Student: The target is a DNA-binding HxlR family transcriptional regulator from Actinomycetes.

Target sequence: MDRDEFVADCRVRAVTDLFAHTWDPVVLFTLSAGPHRRRELRDAIGGISDKVLTQALHRLLSSGLIDRRAHAEAPPRVVYALTGLGQSLVDGPISALGRWAEEHGDELLDAQERKDPFDPRGEAVDPLTIS

Starting minibinder: SESRELLRRFVDRLARLLRRRSGDPDLPALVERRFERARRRGRGDAEAIVAIALSVFAEAHQRGVPPDALLAILLLAPHYYQRARRAEAAERSS

Predicted starting complex, target first:
């Protein structure tokens, strides 16, 4: 096994794992607007269960994309925020994909509506044009 | 303003996306209702993009909108948010 290929593969997997979980990019995007307490995240996102939010926060903390900050108050105040790495991911590659989707998304949707290139019968014939 | 124009473009693109990809005719109308709600609450343009995107994503997810359309919301929203934030900052500096 080529050592450079293994390292590159691990780097790609770390990025693509973000999109393997529906709610992880949602949590990142929410935090791009500022730090949030757990309850604020749950309220802002809507539709996310406590269990799923806990799992998403754990994965994002473990990957170094978010921080958990505990403030010594009564009661203790805990907020989640993007790290510099997390902010760079949102501002860089996620924003770039959004820019591309803005520029070309209608083209992709139009093409998909006309035909599915992976359909085994992908060469649909319009009955009205067959003589 | 530029930030307001970006908010309007985001709302229009999101409604179009849902119109083309959703089997539920109420979802494009939801986008407009969430835009009006953000306006009534006095949200800034960039903040409104976040609020609209999250609310519409949650409802679309609950209604079974296909995963590729859900992903498109998550990609477009940060793009528009970042641009609107920059526009707001430039407006404050001028």
């Amino acid at each position: 096994m080529d050592r450079d290929e293994f390292v590159a593969d691990c780097r790609v997997r770390a990025v693509t794992d973000l999109f393997a979980h529906t709610w992880d990019p949602v949590v990142l995007f929410t935090l791009s607007a500022g730090p949030h307490r757990r309850r604020e995240l749950r309220d802002a996102i809507g539709g996310i269960s406590d269990k799923v939010l806990t799992q998403a926060l754990h994965r994002l903390l473990s990957s170094g994309l978010i921080d958990r900050r505990a403030h010594a108050e009564a009661p203790p105040r805990v907020v989640y925020a993007l790290t510099g790495l997390g902010q760079s991911l949102v501002d860089g590659p996620i924003s770039a994909l959004g820019r591309w989707a803005e520029e070309h998304g209608d083209e992709l949707l139009d093409a998909q509506e006309r035909k599915d290139p992976f359909d085994p019968r992908g060469e649909a014939v319009d009955p009205l044009t067959i003589s | 303003s530029e930030s307001r124009e970006l908010l309007r473009r985001f709302v229009d693109r999101l409604a179009r996306l849902l119109r083309r990809r959703s089997g539920d005719p109420d979802l494009p109308a939801l986008v407009e209702r969430r835009f009006e709600r953000a306006r009534r609450r006095g949200r800034g343009d960039a903040e409104a993009i976040v609020a609209i995107a999250l609310s519409v994503f949650a409802e679309a997810h609950q209604r079974g909108v296909p995963p590729d359309a859900l992903l498109a919301i998550l990609l477009l929203a940060p793009h528009y948010y970042q641009r609107a934030r920059r526009a707001e900052a430039a407006e404050r500096s001028s």

Tutor: Every structure and effect on binding here is a model's prediction, presumably a reasonable guess but not a measurement.

Student: What does A77F do, in the binder's fourth helix?

Tutor: It is expected to hurt. The model cannot place the binder reliably with either alanine or phenylalanine here, so no contact explains the loss. The starting design remains the template, the best design so far, on which each variant is built.

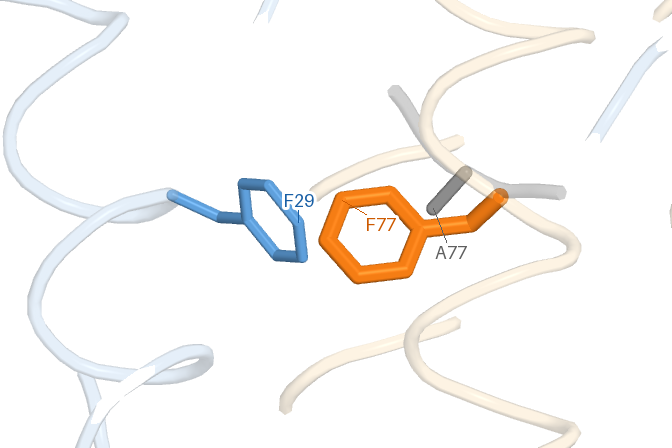
A77F near the target's Phe29, with the old side chain in gray, the new one in orange and target residues in blue. Only one of the repeated predictions is pictured each time, with dashes for its possible hydrogen bonds; the text goes by what most predictions agree on, which may be fewer bonds.

Student: What about A58M, in the third helix?

Tutor: The modelled interaction gets weaker. Methionine is longer and more flexible than alanine, but the binder's position is uncertain with both, leaving the cause open.

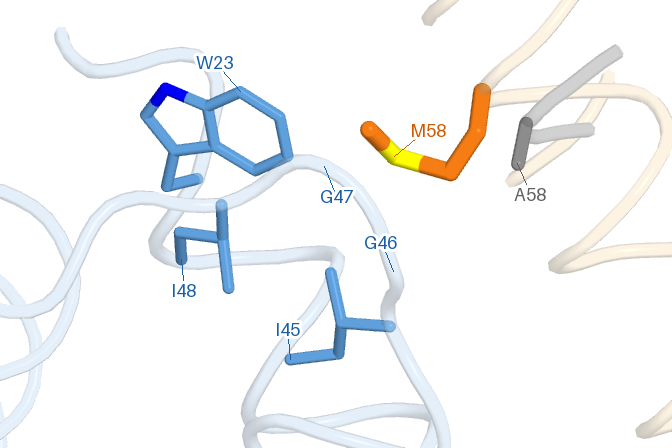
A58M with the target's Trp23, Ile45, Gly46 and Gly47.

Student: And L54M, one turn earlier?

Tutor: That is expected to hurt too. It exchanges a branched hydrophobic side chain for an unbranched one, and there is still no dependable interface to interpret.

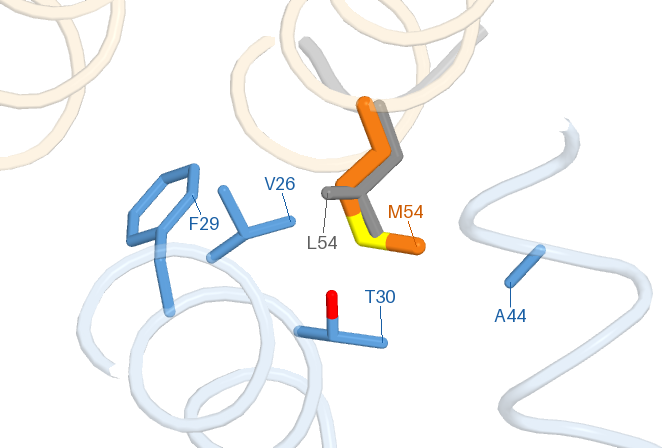
L54M with the target's Val26, Phe29, Thr30 and Ala44.

Student: How does L75V fare, in the fourth helix?

Tutor: Predicted binding is about the same. The smaller valine does rest against the target's Leu97, whereas the leucine had no reliable placement, but that brings no clear gain and the template stays.

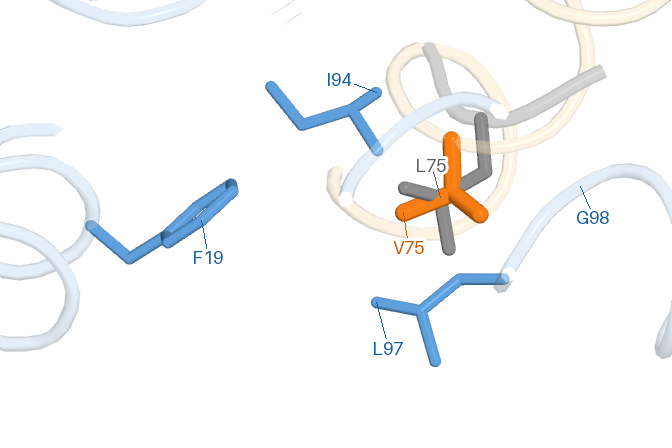
L75V with the target's Phe19, Ile94, Leu97 and Gly98.

Student: What if position 54 takes a charge, with L54K?

Tutor: The modelled interaction weakens, and the binding arrangement stays unresolved. Leucine does better than both lysine and methionine, perhaps because of its branched, nonpolar shape, though no contacts confirm that.

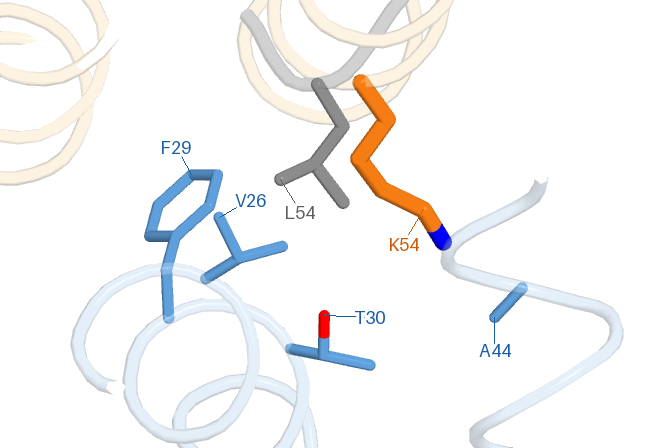
L54K with the target's Val26, Phe29, Thr30 and Ala44.

Student: What happens with L75F?

Tutor: The modelled interaction gets stronger. The previously unsettled binder now sits with Phe75 against the target's Phe19, Ile94 and Leu97. A broad aromatic ring seems to span this hydrophobic patch, where valine reached only Leu97. This variant becomes the template.

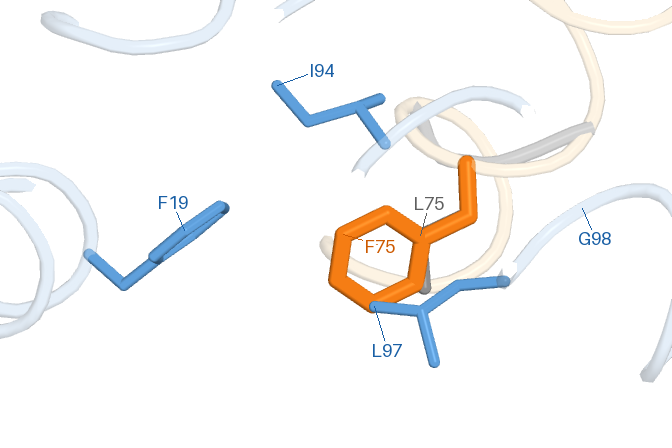
L75F with the target's Phe19, Ile94, Leu97 and Gly98.

Student: What about L71F/R83F, both in that helix?

Tutor: Little change is expected, and neither mutation is kept. Leu71 already touches the target's Phe19, and Phe71 extends to Thr22 and Pro25 as well. Arg83 only grazed the target's Glu102, and Phe83 finds no lasting partner. The binder's Arg20 also loses the target's Leu109. Gains and losses may cancel, but the individual effects cannot be separated.

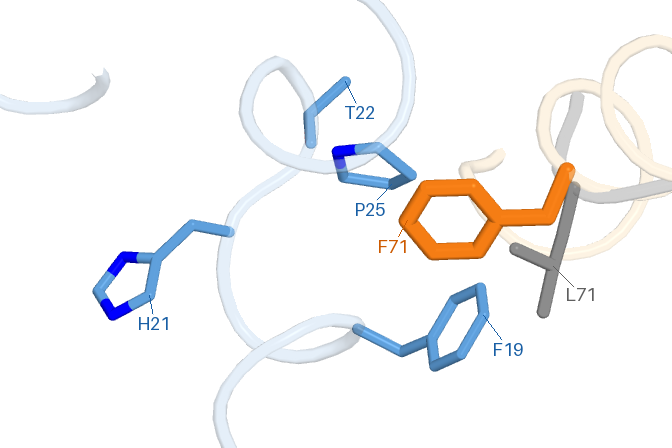
L71F with the target's Phe19, His21, Thr22 and Pro25.

Student: And P78D?

Tutor: It is expected to hurt badly. Pro78 lies against the target's Phe29 and Ile94, and with aspartate the model no longer settles on a binding position. Burying a carboxylate between such nonpolar side chains is probably costly, since it must shed water without finding a partner.

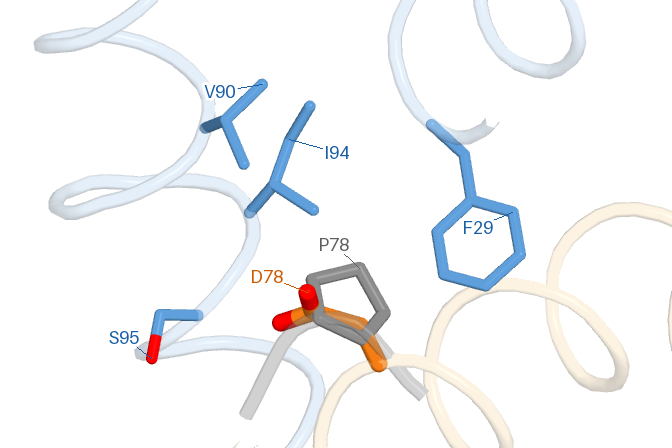
P78D with the target's Phe29, Val90, Ile94 and Ser95.

Student: How does R9F/P78K come out?

Tutor: The modelled interaction gets much weaker, and the placement again becomes uncertain. Arg9, in the binder's first helix, formed a salt bridge with the target's Glu102, which phenylalanine cannot do. Lysine brings a charge to Pro78's hydrophobic site. Either could be responsible, although the aspartate result also suggests that charge suits position 78 poorly.

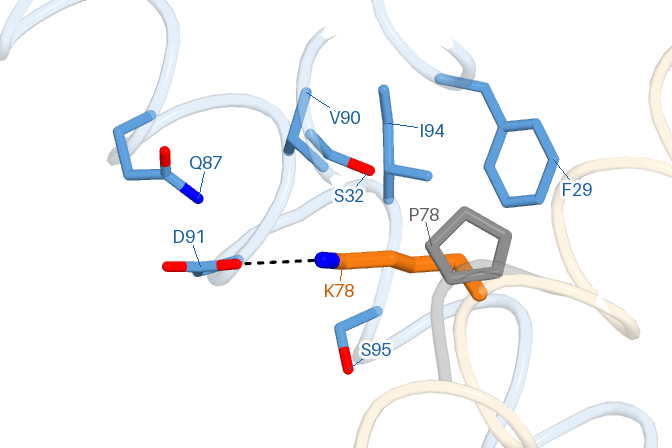
P78K with nearby target residues including Phe29, Asp91, Ile94 and Ser95.

Student: What does H79F do, next door?

Tutor: It is expected to hurt. His79 lies over the target's Gly98 and Arg99, and phenylalanine adds Glu102, while the binder's Ala58 gains the target's Gly46. However, Phe75 loses the target's Ile94, and Gln82 loses its hydrogen bond to the target's Asp91. Those losses along the fourth helix may outweigh the additions.

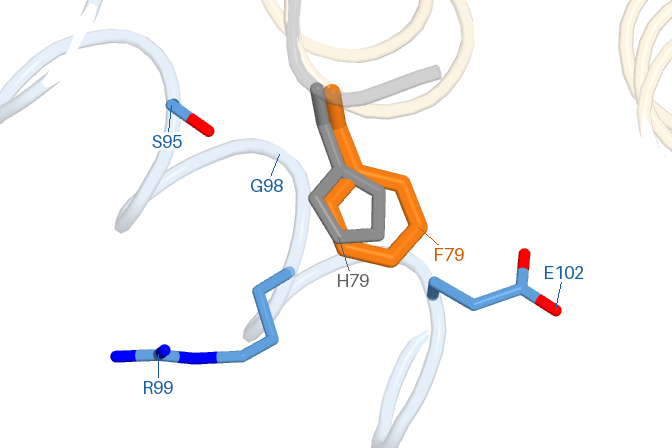
H79F with the target's Ser95, Gly98, Arg99 and Glu102.

Student: And A77M?

Tutor: Predicted binding weakens. In this template Ala77 sits against the target's Phe29, and with methionine the binder has no reliable placement. Since phenylalanine also did worse here, I infer that there is room only for a small side chain.

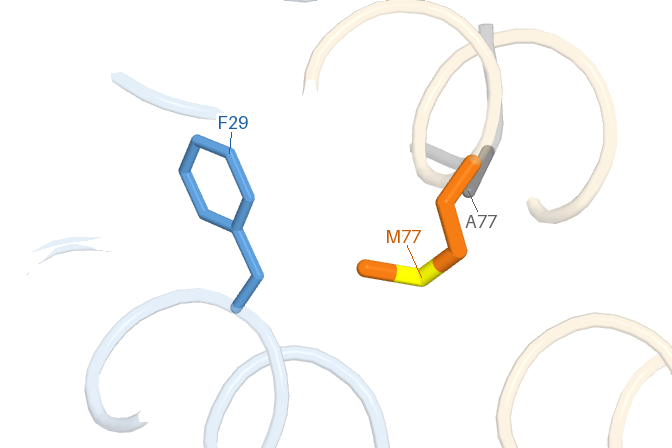
A77M beside the target's Phe29.

Student: What about Q82R?

Tutor: The modelled interaction gets weaker. Gln82, further along the fourth helix, touches and hydrogen-bonds to the target's Asp91, whereas arginine hardly reaches it. Elsewhere the binder's Arg20 gains a salt bridge to the target's Asp106, and Leu76 meets the target's Glu102, without making up the difference. Glutamine's length probably fits better, so an opposite charge alone is no guarantee.

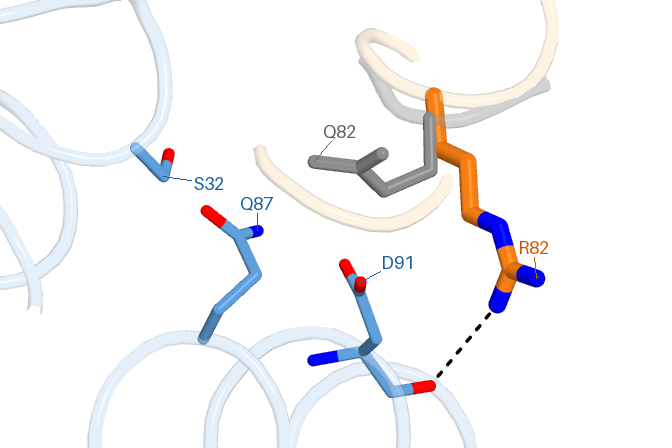
Q82R with the target's Ser32, Gln87 and Asp91.

Student: What comes of A53F/H79Y?

Tutor: This pair is expected to help greatly, and it becomes the template. In the third helix, Ala53 only brushed the target's Phe29, while Phe53 lies against both Val26 and Phe29. Tyr79 keeps histidine's contacts with the target's Gly98 and Arg99 and adds Glu102. The binder's Leu74 also picks up the target's Phe19.

Phe53 plausibly fills a hydrophobic gap, and tyrosine offers a ring with a polar tip near charged residues. Neither mutation appears alone, so the credit belongs to the pair.

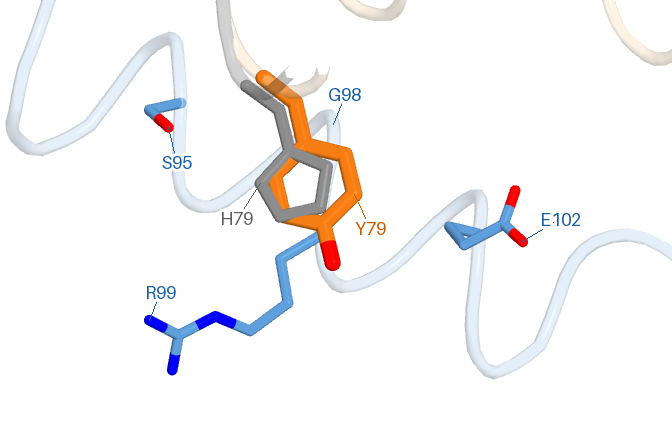
H79Y with the target's Ser95, Gly98, Arg99 and Glu102.

Student: What if position 79 then changes with Y79L?

Tutor: The modelled interaction becomes far weaker. Leucine touches the same target residues, Gly98, Arg99 and Glu102, but the salt bridge from the binder's Arg13 to Glu102 disappears and one from Arg83 appears. Glycine has no side chain, so a flat ring may lie against that stretch of helix better than leucine can. Phenylalanine did worse than histidine earlier, which suggests that a polar group on the ring matters too.

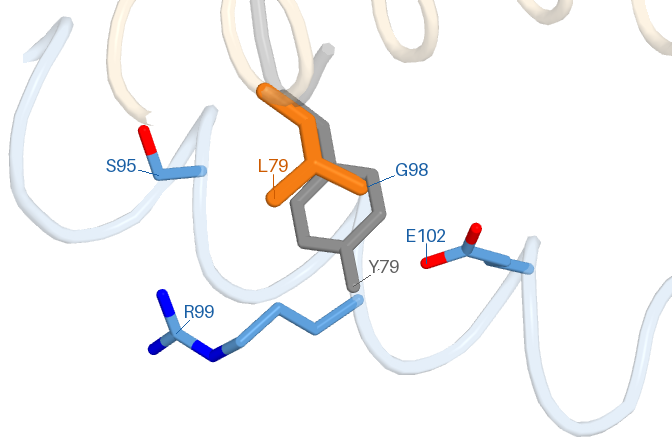
Y79L with the target's Ser95, Gly98, Arg99 and Glu102.

Student: How about Y81A?

Tutor: A large loss in binding is predicted. Tyr81 reaches from the fourth helix to the target's Phe29 and Ala33, while alanine retains only Phe29. The binder's Leu74 also loses the target's Phe19. The large ring apparently covers surface that a methyl group cannot, and may steady the helix against the target.

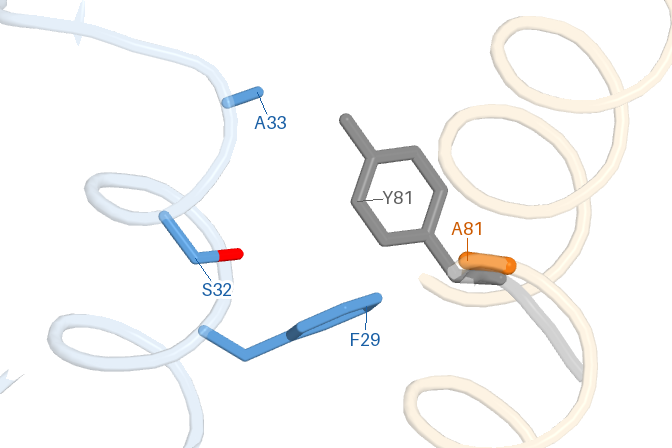
Y81A with the target's Phe29, Ser32 and Ala33.

Student: And F75Y?

Tutor: It is expected to hurt severely, though it adds only a hydroxyl. Tyr75 keeps the target's Phe19 and Leu97 but loses Ile94, and the binder's Leu71 and Leu74 both lose Phe19. This hydrophobic patch probably has neither room nor a partner for the hydroxyl, unlike the more polar surroundings of position 79.

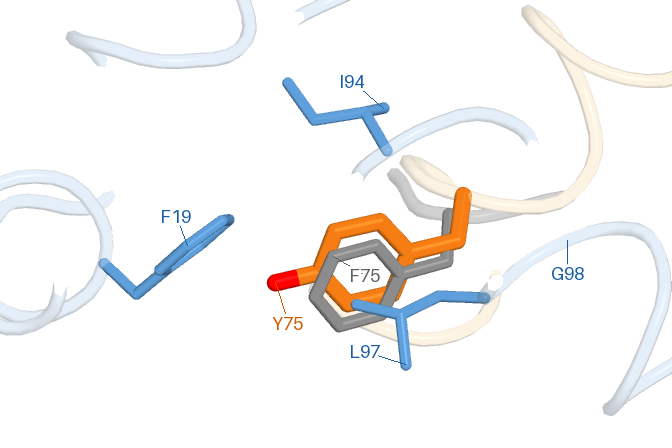
F75Y with the target's Phe19, Ile94, Leu97 and Gly98.

Student: What does P78V do?

Tutor: It strengthens the modelled interaction and is carried into the template. Valine keeps proline's contacts with the target's Phe29 and Ile94 and adds Ser95. The binder's Leu74 shifts from the target's Phe19 to Phe29, and Leu76 gains the target's Glu102. Valine is compact and nonpolar, unlike aspartate or lysine. It also restores the backbone NH that proline lacks, which may let the helix sit more regularly.

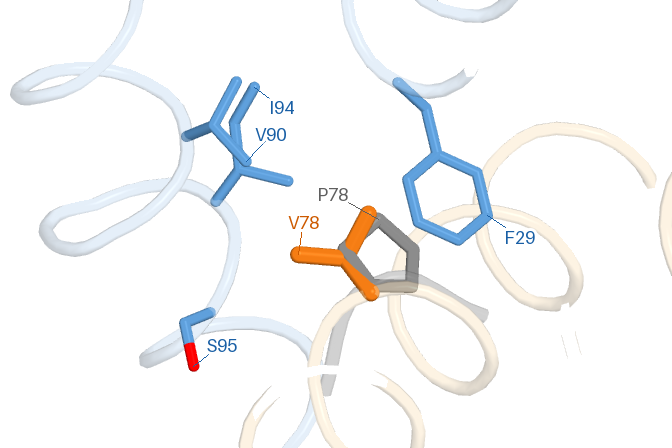
P78V with the target's Phe29, Val90, Ile94 and Ser95.

Student: What about R33E, in the second helix?

Tutor: No real change is expected, so the template stays. Neither arginine nor glutamate keeps up a contact with the target, which is presumably why reversing the charge matters so little.

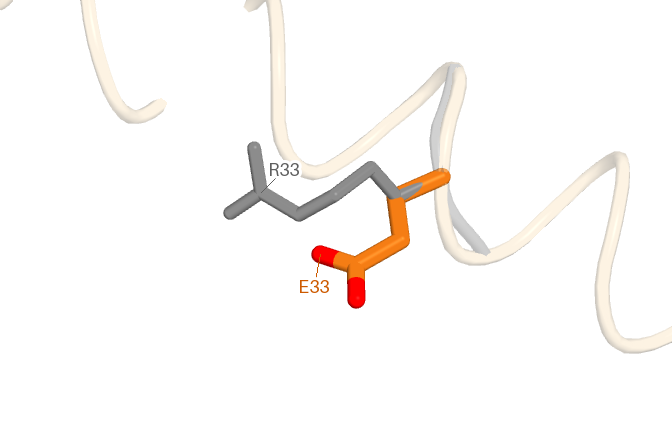
R33E, with no target residue close enough to be drawn.

Student: And A58S?

Tutor: The modelled interaction is essentially unchanged, and serine is not kept. Ala58 only skims the target's Trp23 and Gly47, while serine hydrogen-bonds to the backbone of Gly47, in a loop. That bond may simply replace one with water, for little net gain.

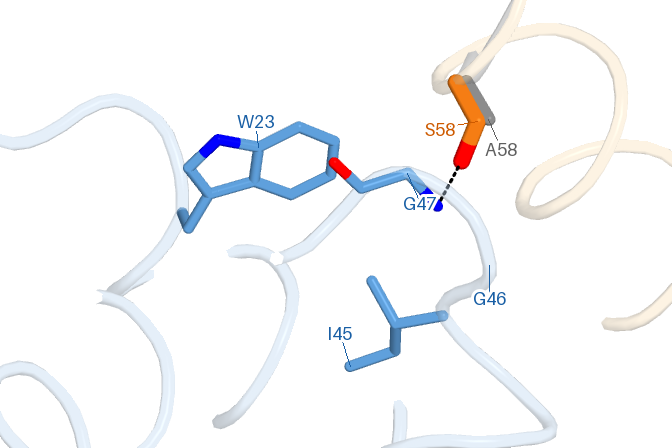
A58S with the target's Trp23, Ile45, Gly46 and Gly47.

Student: Which design is best overall?

Tutor: The one carrying A53F/L75F/P78V/H79Y. It is predicted to bind far better than the starting design, and the model is now confident of its interface.

Final sequence: SESRELLRRFVDRLARLLRRRSGDPDLPALVERRFERARRRGRGDAEAIVAIFLSVFAEAHQRGVPPDALLAILFLAVYYYQRARRAEAAERSS

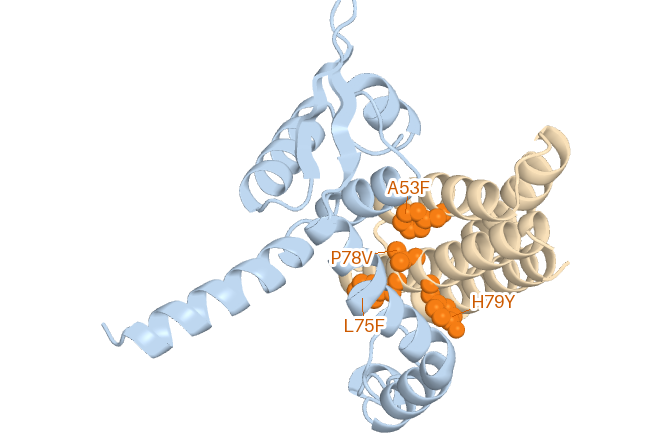
The whole final complex, with the target in pale blue, the binder in pale orange and side chains that differ from the start as orange spheres.

Student: So what does this target want from a binder?

Tutor: The predictions favor a hydrophobic center supplied by the binder's third and fourth helices. Phenylalanine at 75 covers the target's Phe19, Ile94 and Leu97. The target's Phe29 is surrounded by a small alanine at 77, a compact valine at 78, a large tyrosine at 81 and phenylalanine at 53, whose benefit is seen only together with Tyr79. The binder's Leu54 adds contact with the target's Ala44, and Phe57 and His61 meet the target's Trp23.

Around that center, they favor polar groups that fit their partners. These are tyrosine at 79 over the target's Gly98, Arg99 and Glu102, and glutamine at 82, hydrogen-bonded to the target's Asp91 and Ser95. The binder's Tyr80 hydrogen-bonds to Glu102, and its Arg13, Arg16 and Arg20 pair with the target's acidic stretch of Glu102, Asp106, Asp110 and Glu113, though no variant tests those binder residues directly.

The predictions argue against charge at 78, bulk at 77, a hydroxyl on the ring at 75, leucine or phenylalanine at 79, alanine at 81 and arginine at 82. Methionine at 54 or 58 and lysine at 54 also look unfavorable, though only in a design with no settled placement. An extra contact is not expected to be enough if it comes at the expense of its neighbors.